Binder variants against a VRR-NUC domain-containing protein

The target is a VRR-NUC domain-containing protein from Eubacteriales, and the sequence shown may be just one domain of it.

Target sequence: MTELQHQQAVIKWSKQPHIREKWPLLKLLYHIPNERKCSEVMGRLLKLAGLKRGVPDLFLPVARGEYHGLYIEMKTPTGTTSDDQDWWIIELTDQGYFCEVCHGWQSAVRVLEWYMGLGHVD

The site is mostly helical. The target's acidic D83, D86, E91 and D94 surround its hydrophobic I90, while a strand carrying F98, C99 and E100 lies near the aromatic W114. The binder is a 77-residue minibinder that meets this surface with two helices.

Starting binder sequence: MKDLELKQAVRGAKDAYRFYSGELAAYQDYLERIGGPKGDDPETRDLKKNVRESKNILRAKLAEQRRRARERAEYNN

The two are predicted to dock like this:
């Protein structure tokens, strides 16, 4: 499976009725725009519009436990993080988010289930 | 390693990473202003090595903190 296919599997899992009934706020899980295959001109325009390299793939803006939200960097089982990705994970962790690098969609699902099970302050 | 010791080690590693990253950025900015070498000189290589090494230490310590956070929640459920 490609990295994109793993990411799609996580999203598909989150949309299952019994998952959404258990954790309705998974409706807020979304893909953060990052680099797309496009022309050099379009790539420059997207960067001017705020596209940034290395931002994690998925964001859940739901506070749980001590964390303000969950960022997930999707990787294949053999994938590694780039320097830009490492920088974002370090900076976002410093700001109070839980950040995880997930190798495969099942790993990401386990992290999401763990995260949604944390206590929350209303 | 105790949780307090790990927290202190993370702080130290973060300080080192930010220090060397700042030093590299300042040196590269200086070289650009004077029309100097483009990252091939010994000082740039040393700074890049320090940034890389400090980042790897910080990443490993943060990964350990995440692992402990997940273990504590699982244990207390």
């Amino acid at each position: 499976m490609t990295e994109l296919q793993h990411q799609q599997a996580v999203i598909k899992w989150s949309k299952q009725p019994h998952i959404r009934e258990k954790w309705p706020l998974l409706k807020l899980l979304y893909h953060i725009p990052n680099e797309r295959k496009c022309s050099e001109v379009m790539g420059r325009l997207l960067k001017l519009a705020g596209l940034k390299r290395g931002v994690p793939d998925l964001f859940l803006p739901v506070a749980r436990g001590e964390y303000h939200g969950l960022y997930i960097e999707m990787k294949t089982p053999t994938g590694t993080t780039s320097d830009d990705q490492d920088w974002w994970i370090i900076e976002l962790t410093d700001q109070g988010y839980f950040c995880e690098v997930c190798h495969g969609w099942q790993s990401a699902v386990r992290v999401l289930e763990w995260y949604m099970g944390l206590g929350h302050v209303d | 390693m105790k949780d307090l010791e790990l927290k202190q080690a993370v702080r130290g590693a973060k300080d080192a990473y930010r220090f060397y990253s700042g030093e590299l950025a300042a040196y590269q900015d200086y070289l650009e202003r004077i029309g100097g070498p483009k990252g091939d000189d010994p000082e740039t290589r040393d700074l890049k090595k320090n940034v890389r090494e400090s980042k790897n230490i910080l990443r490993a310590k943060l990964a350990e903190q995440r692992r402990r956070a997940r273990e504590r929640a699982e244990y207390n459920n």

All structures and binding outcomes here come from computational prediction, and none has been measured. Each variant is made from, and compared with, the working design, meaning the best so far.

What happens when Y17I and R70F are made together? The binder's Y17, in helix 1, rests on target I90, while R70, in helix 2, lies against target F98 and W114 and forms a salt bridge with E100. The variant ranks lower. It cannot be placed reliably on the target, and the loss cannot be assigned to either replacement alone.

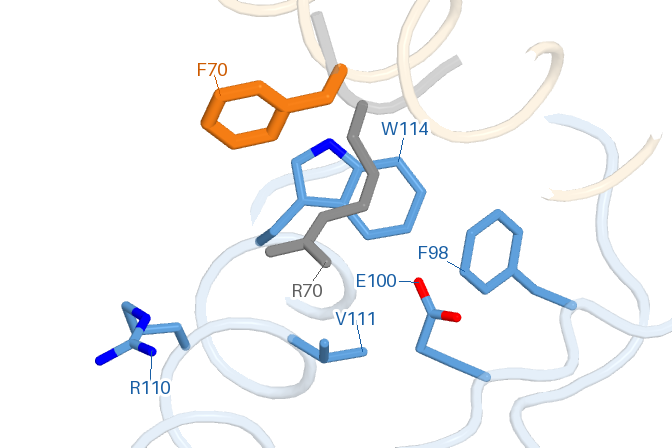
R70F is overlaid on the earlier pose near target F98, E100 and W114, with the old side chain gray, the new one orange and target residues blue. Only one of the repeated predictions is pictured each time, with dashes for its possible hydrogen bonds; some don't hold up in repeat predictions, and the text doesn't count them.

How does R70Y fare, replacing the same arginine beside target F98, E100 and W114? It scores far above the start and becomes the working design. Y70 packs against both aromatic residues and hydrogen-bonds to E100, so a ring with a polar tip probably suits this mixed surface. The binder's A69 and Y75 also gain contact with target W114, and Y75 with target R110, although binder R66 loses its hydrogen bond to the backbone of target C99.

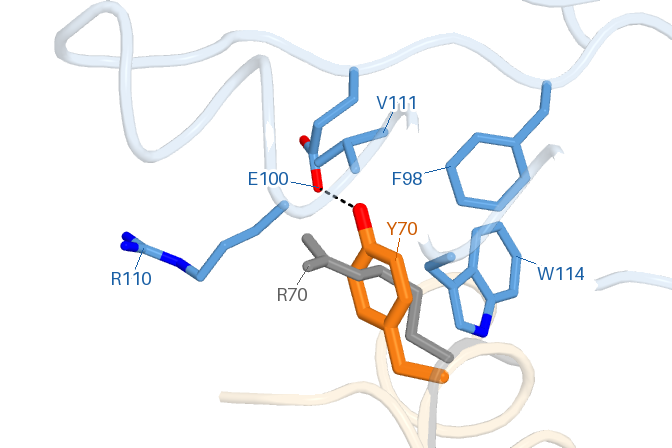
R70Y is shown with target F98, E100, R110 and W114.

In helix 2, the binder's R59 hydrogen-bonds to target T81 and makes a salt bridge with D86. What does R59D do? It underperforms badly in silico, with no dependable pose. The likely cause is that an attraction to target D86 becomes a repulsion between two acids.

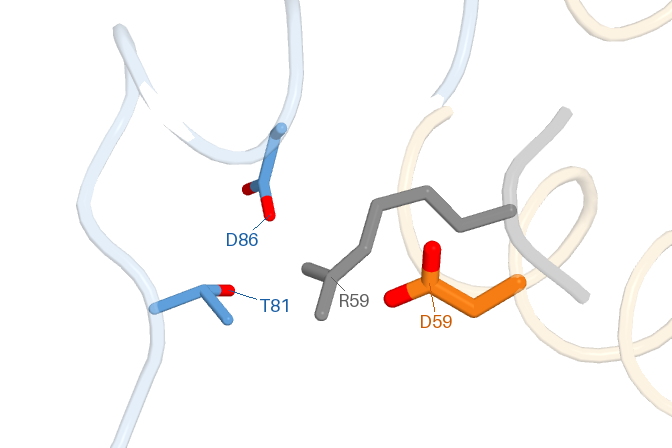
R59D is shown beside target T81 and D86.

Does L62I matter, given that this helix 2 leucine only grazes target I90 and T93? The variant is a poorer predicted binder. Isoleucine brushes the same two residues, so the contacts do not explain the drop.

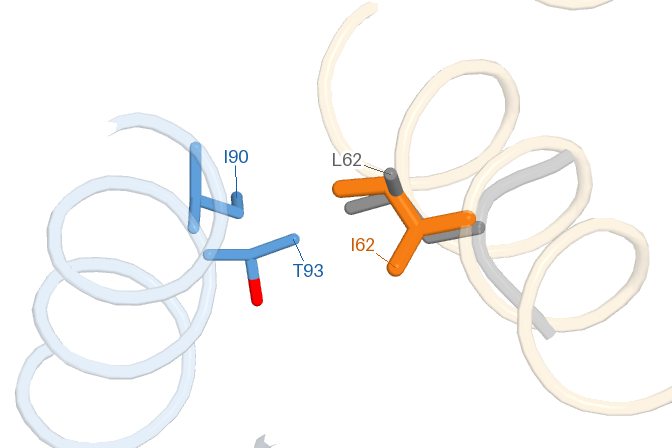
L62I is shown near target I90 and T93.

What follows from pairing K55N with R66Y in helix 2? K55 forms salt bridges with target D83 and D86, while R66 touches target F98 and pairs with E100. The variant ranks far lower, and its placement is uncertain. Removing two positive charges from an acidic interface may be responsible, though their effects cannot be separated.

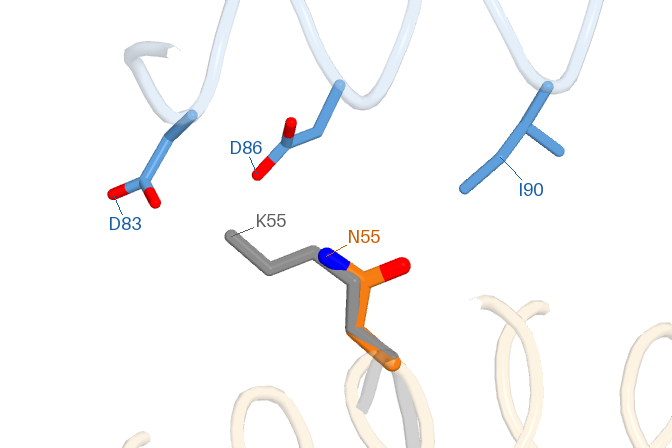
K55N is overlaid on the earlier pose beside target D83, D86 and I90.

The binder's last residue, N77, sits in a loop and just reaches target R110. How does N77Q compare? It ranks about level, and the working design stays as it is. Q77 holds no lasting contact, suggesting that this position contributes little.

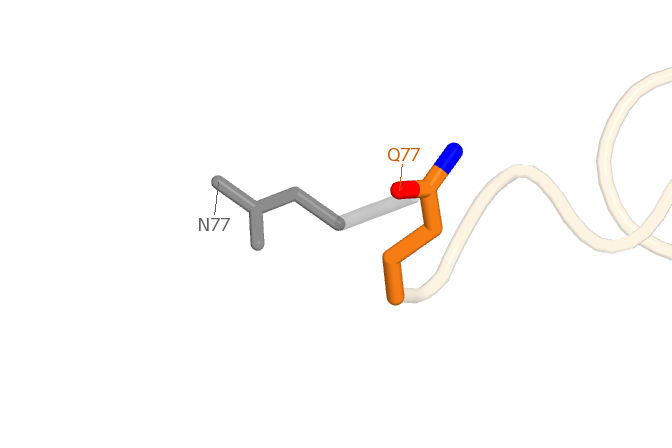
N77Q is shown with the old binder overlaid on the new pose and no target residue close enough to draw.

What is the effect of L58E, at a helix 2 leucine that leans on target I90? The variant scores far below the working design and has no reliable pose. Glutamate would put a charge against a hydrophobic side chain amid acidic neighbours, which is probably unfavourable on both counts.

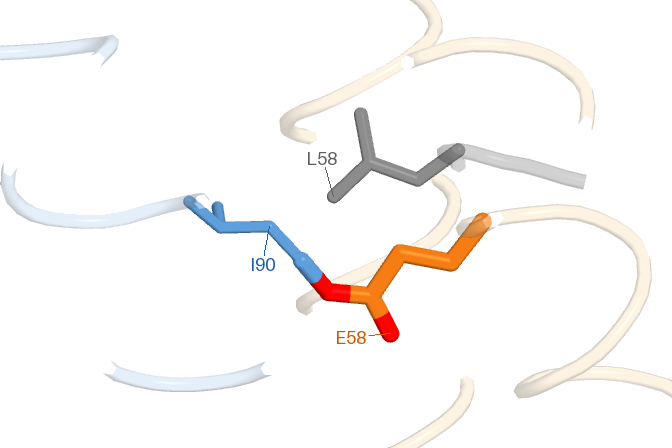
L58E is shown with target I90.

The binder's A69 and A73, both in helix 2, lie against target W114. How do A69K and A73K fare together? They give a much poorer predicted binder, whose position on the target is unresolved. Long, charged side chains may not fit where the helix passes so close to the tryptophan.

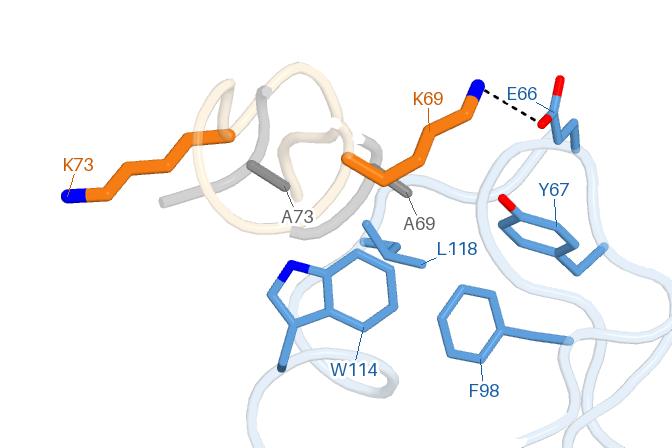
A69K and A73K are shown with target Y67, F98, W114 and L118.

And if those alanines facing target W114 are replaced through A69F and A73V? This variant ranks far lower, with no trustworthy pose. Since both the charged and the hydrophobic pair do poorly, added bulk is a plausible common cause, although neither pair shows which position is sensitive.

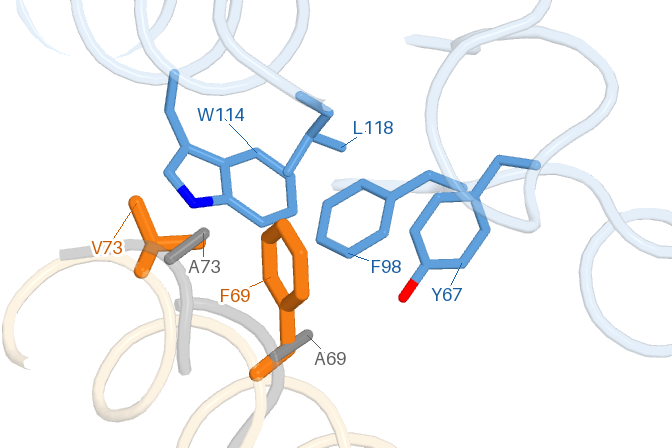
A69F and A73V are overlaid on the earlier pose near target Y67, F98, W114 and L118.

How does L58I compare with the leucine resting on target I90? It underperforms by a wide margin in silico. I58 still touches I90, and the binder's K14 and R66 gain packing against target I90 and E100 respectively, but binder Y17 loses contact with target W87 and I90. Branching nearer the backbone may shift how the helices sit, so hydrophobicity alone seems insufficient here.

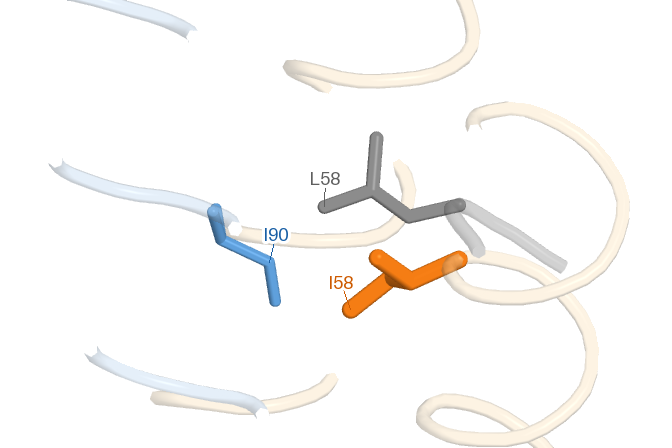
L58I is shown with target I90.

What does R66N do, where the binder's arginine touches target F98 and forms a salt bridge with E100? The variant ranks higher and becomes the working design. N66 keeps the F98 contact and hydrogen-bonds to both E100 and the backbone of target C99. Its short amide appears well matched to this strand. Elsewhere, binder R59 gains contact with target I90, while binder Y75 leaves target R110 and W114.

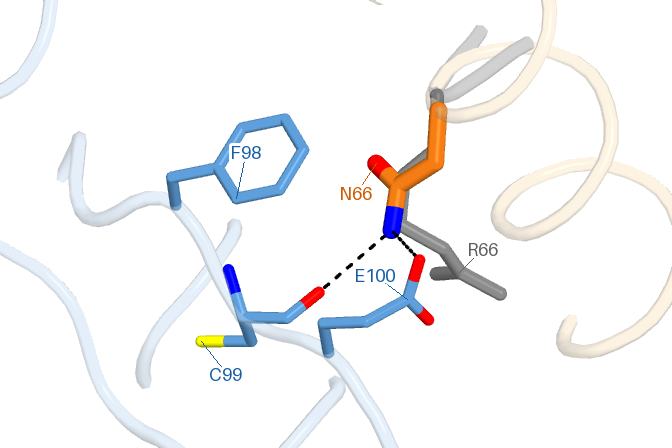
R66N is shown beside target F98, C99 and E100.

The binder's R59 now lies along target D86, I89 and I90, keeping its salt bridge to D86. Where does R59H rank? It scores below the working design. H59 makes only a hydrogen bond to D86, and contacts shift at the binder's K14, Y17 and K55. Shorter and mostly uncharged, histidine probably cannot stand in for the ion pair.

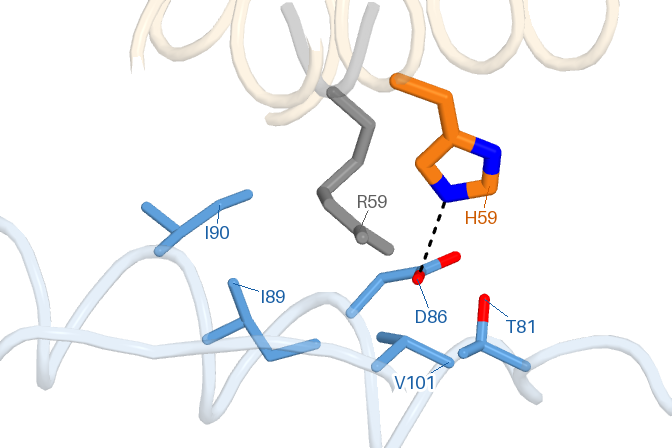
R59H is shown with target T81, D86, I89 and I90.

What about K55A with N66M, where the lysine pairs with target D83 and D86 and the asparagine meets target F98, C99 and E100? The result is a far poorer predicted binder that cannot be positioned with confidence. Neither new side chain can make the old polar interactions, which may explain the fall, but each one's share is unknown.

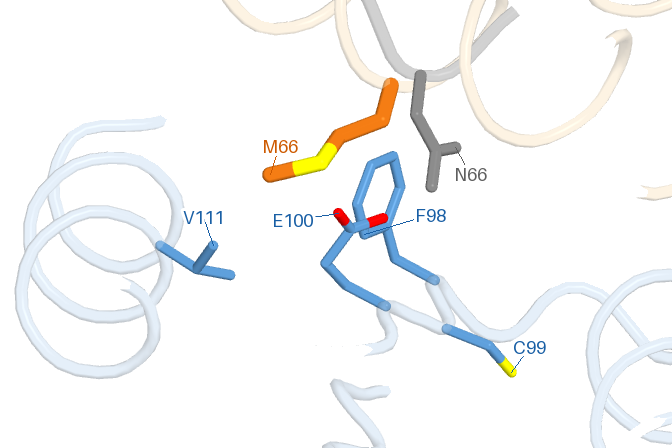
N66M is shown near target F98, C99, E100 and V111.

In helix 1, the binder's K14 forms a salt bridge with target D94, as its R59 does with target D86. How do K14T and R59K fare together? The variant outperforms the working design in silico and takes its place. K59 keeps the packing and salt bridge at D86, T14 only skims target I90, and binder R11 now pairs with D94. The rearranged charge pairs may fit better, but neither replacement can be credited alone.

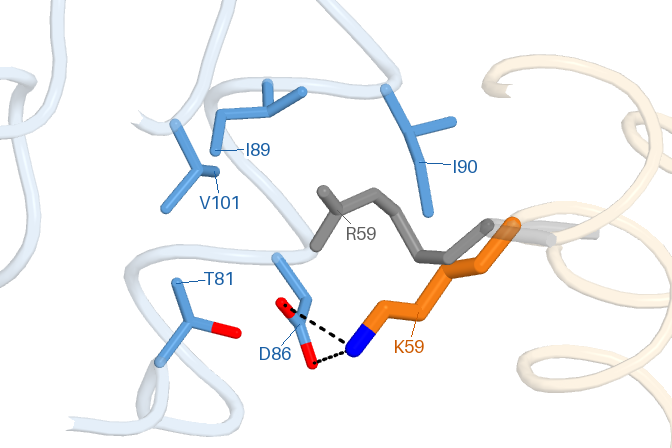
R59K is shown with target T81, D86, I89 and I90.

What comes of R72K, at a helix 2 arginine in faint contact with target Y67? The ranking is essentially unchanged, and the replacement is not kept. K72 has no consistent partner, as might be expected at the rim of the interface.

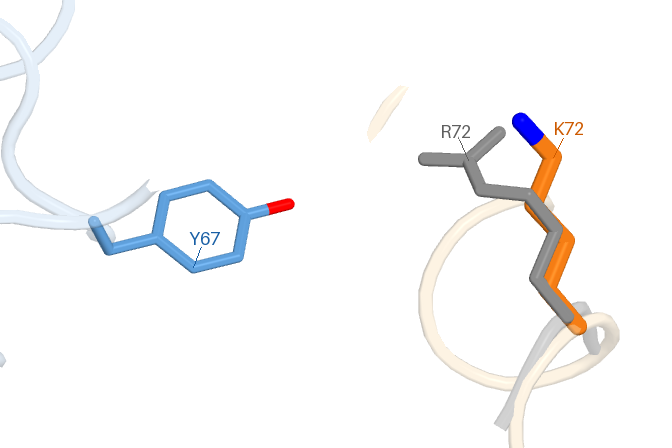
R72K is shown near target Y67.

How does A25E fare, at a helix 1 position with no regular target contact? It scores about the same and is not carried forward. E25 also finds no stable partner, so its charge probably stays clear of the acidic site.

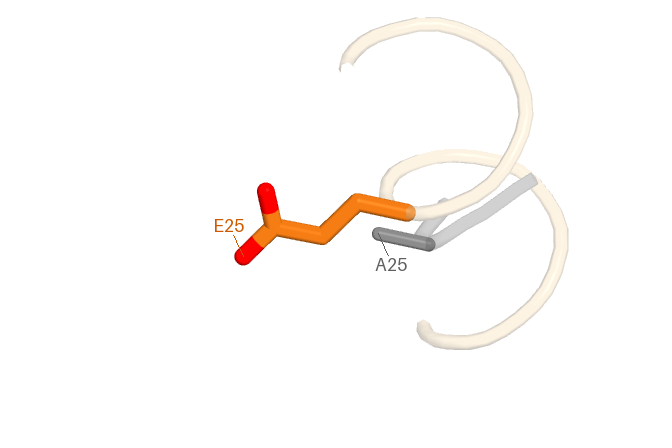
A25E is shown with no target residue close enough to draw.

The binder's R18, in helix 1, forms salt bridges with target E91 and D94. What does R18H change? The variant ranks on a par with the working design, which keeps its arginine. H18 makes just a hydrogen bond to E91, suggesting that these salt bridges matter less than they appear to.

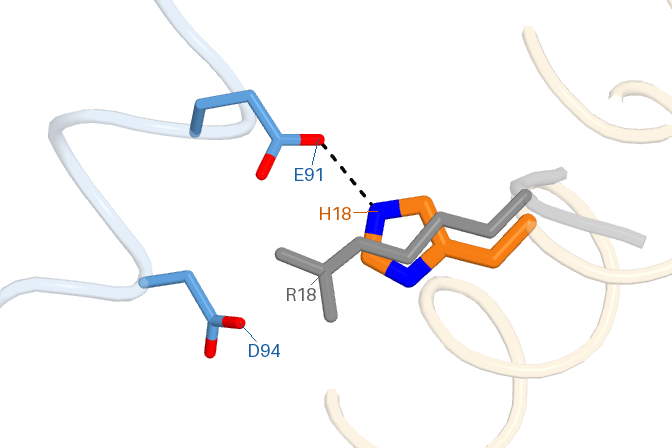
R18H is shown beside target E91 and D94.

The best design overall carries K14T, R59K, R66N and R70Y. It ranks far above the start, and its interface is predicted with confidence.

Final binder sequence: MKDLELKQAVRGATDAYRFYSGELAAYQDYLERIGGPKGDDPETRDLKKNVRESKNILKAKLAEQNRRAYERAEYNN

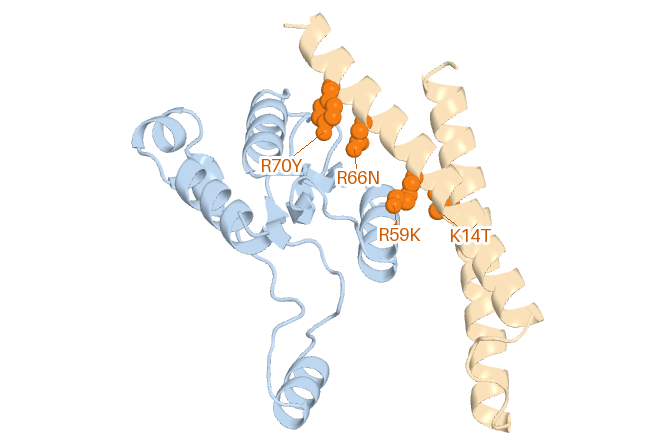
The final complex is shown with the target pale blue, the binder pale orange and the side chains that differ from the start as orange spheres.

The predictions favour a binder whose second helix carries most of the interface. Tyrosine at binder position 70 gives the clearest gain, packing against target F98 and W114 while hydrogen-bonding to E100, and asparagine at 66 suits the target strand at C99 and E100. Small alanines are favoured at binder positions 69 and 73, facing target W114, and leucine is preferred to isoleucine at 58 and 62, near target I90. The target's D83 and D86 appear to call for long, positive side chains at binder positions 55 and 59, though the evidence for 55, 69 and 73 comes only from paired replacements.

Helix 1 adds Y17 against target W87 and I90, with R11 pairing with target D94 and R18 with E91 and D94. Binder positions 18, 25, 72 and 77 tolerate the one replacement tried at each. The predictions argue against acids at 58 or 59, histidine at 59, enlarging both 69 and 73, and removing the charge at 55 while placing a bulky, largely nonpolar residue at 66.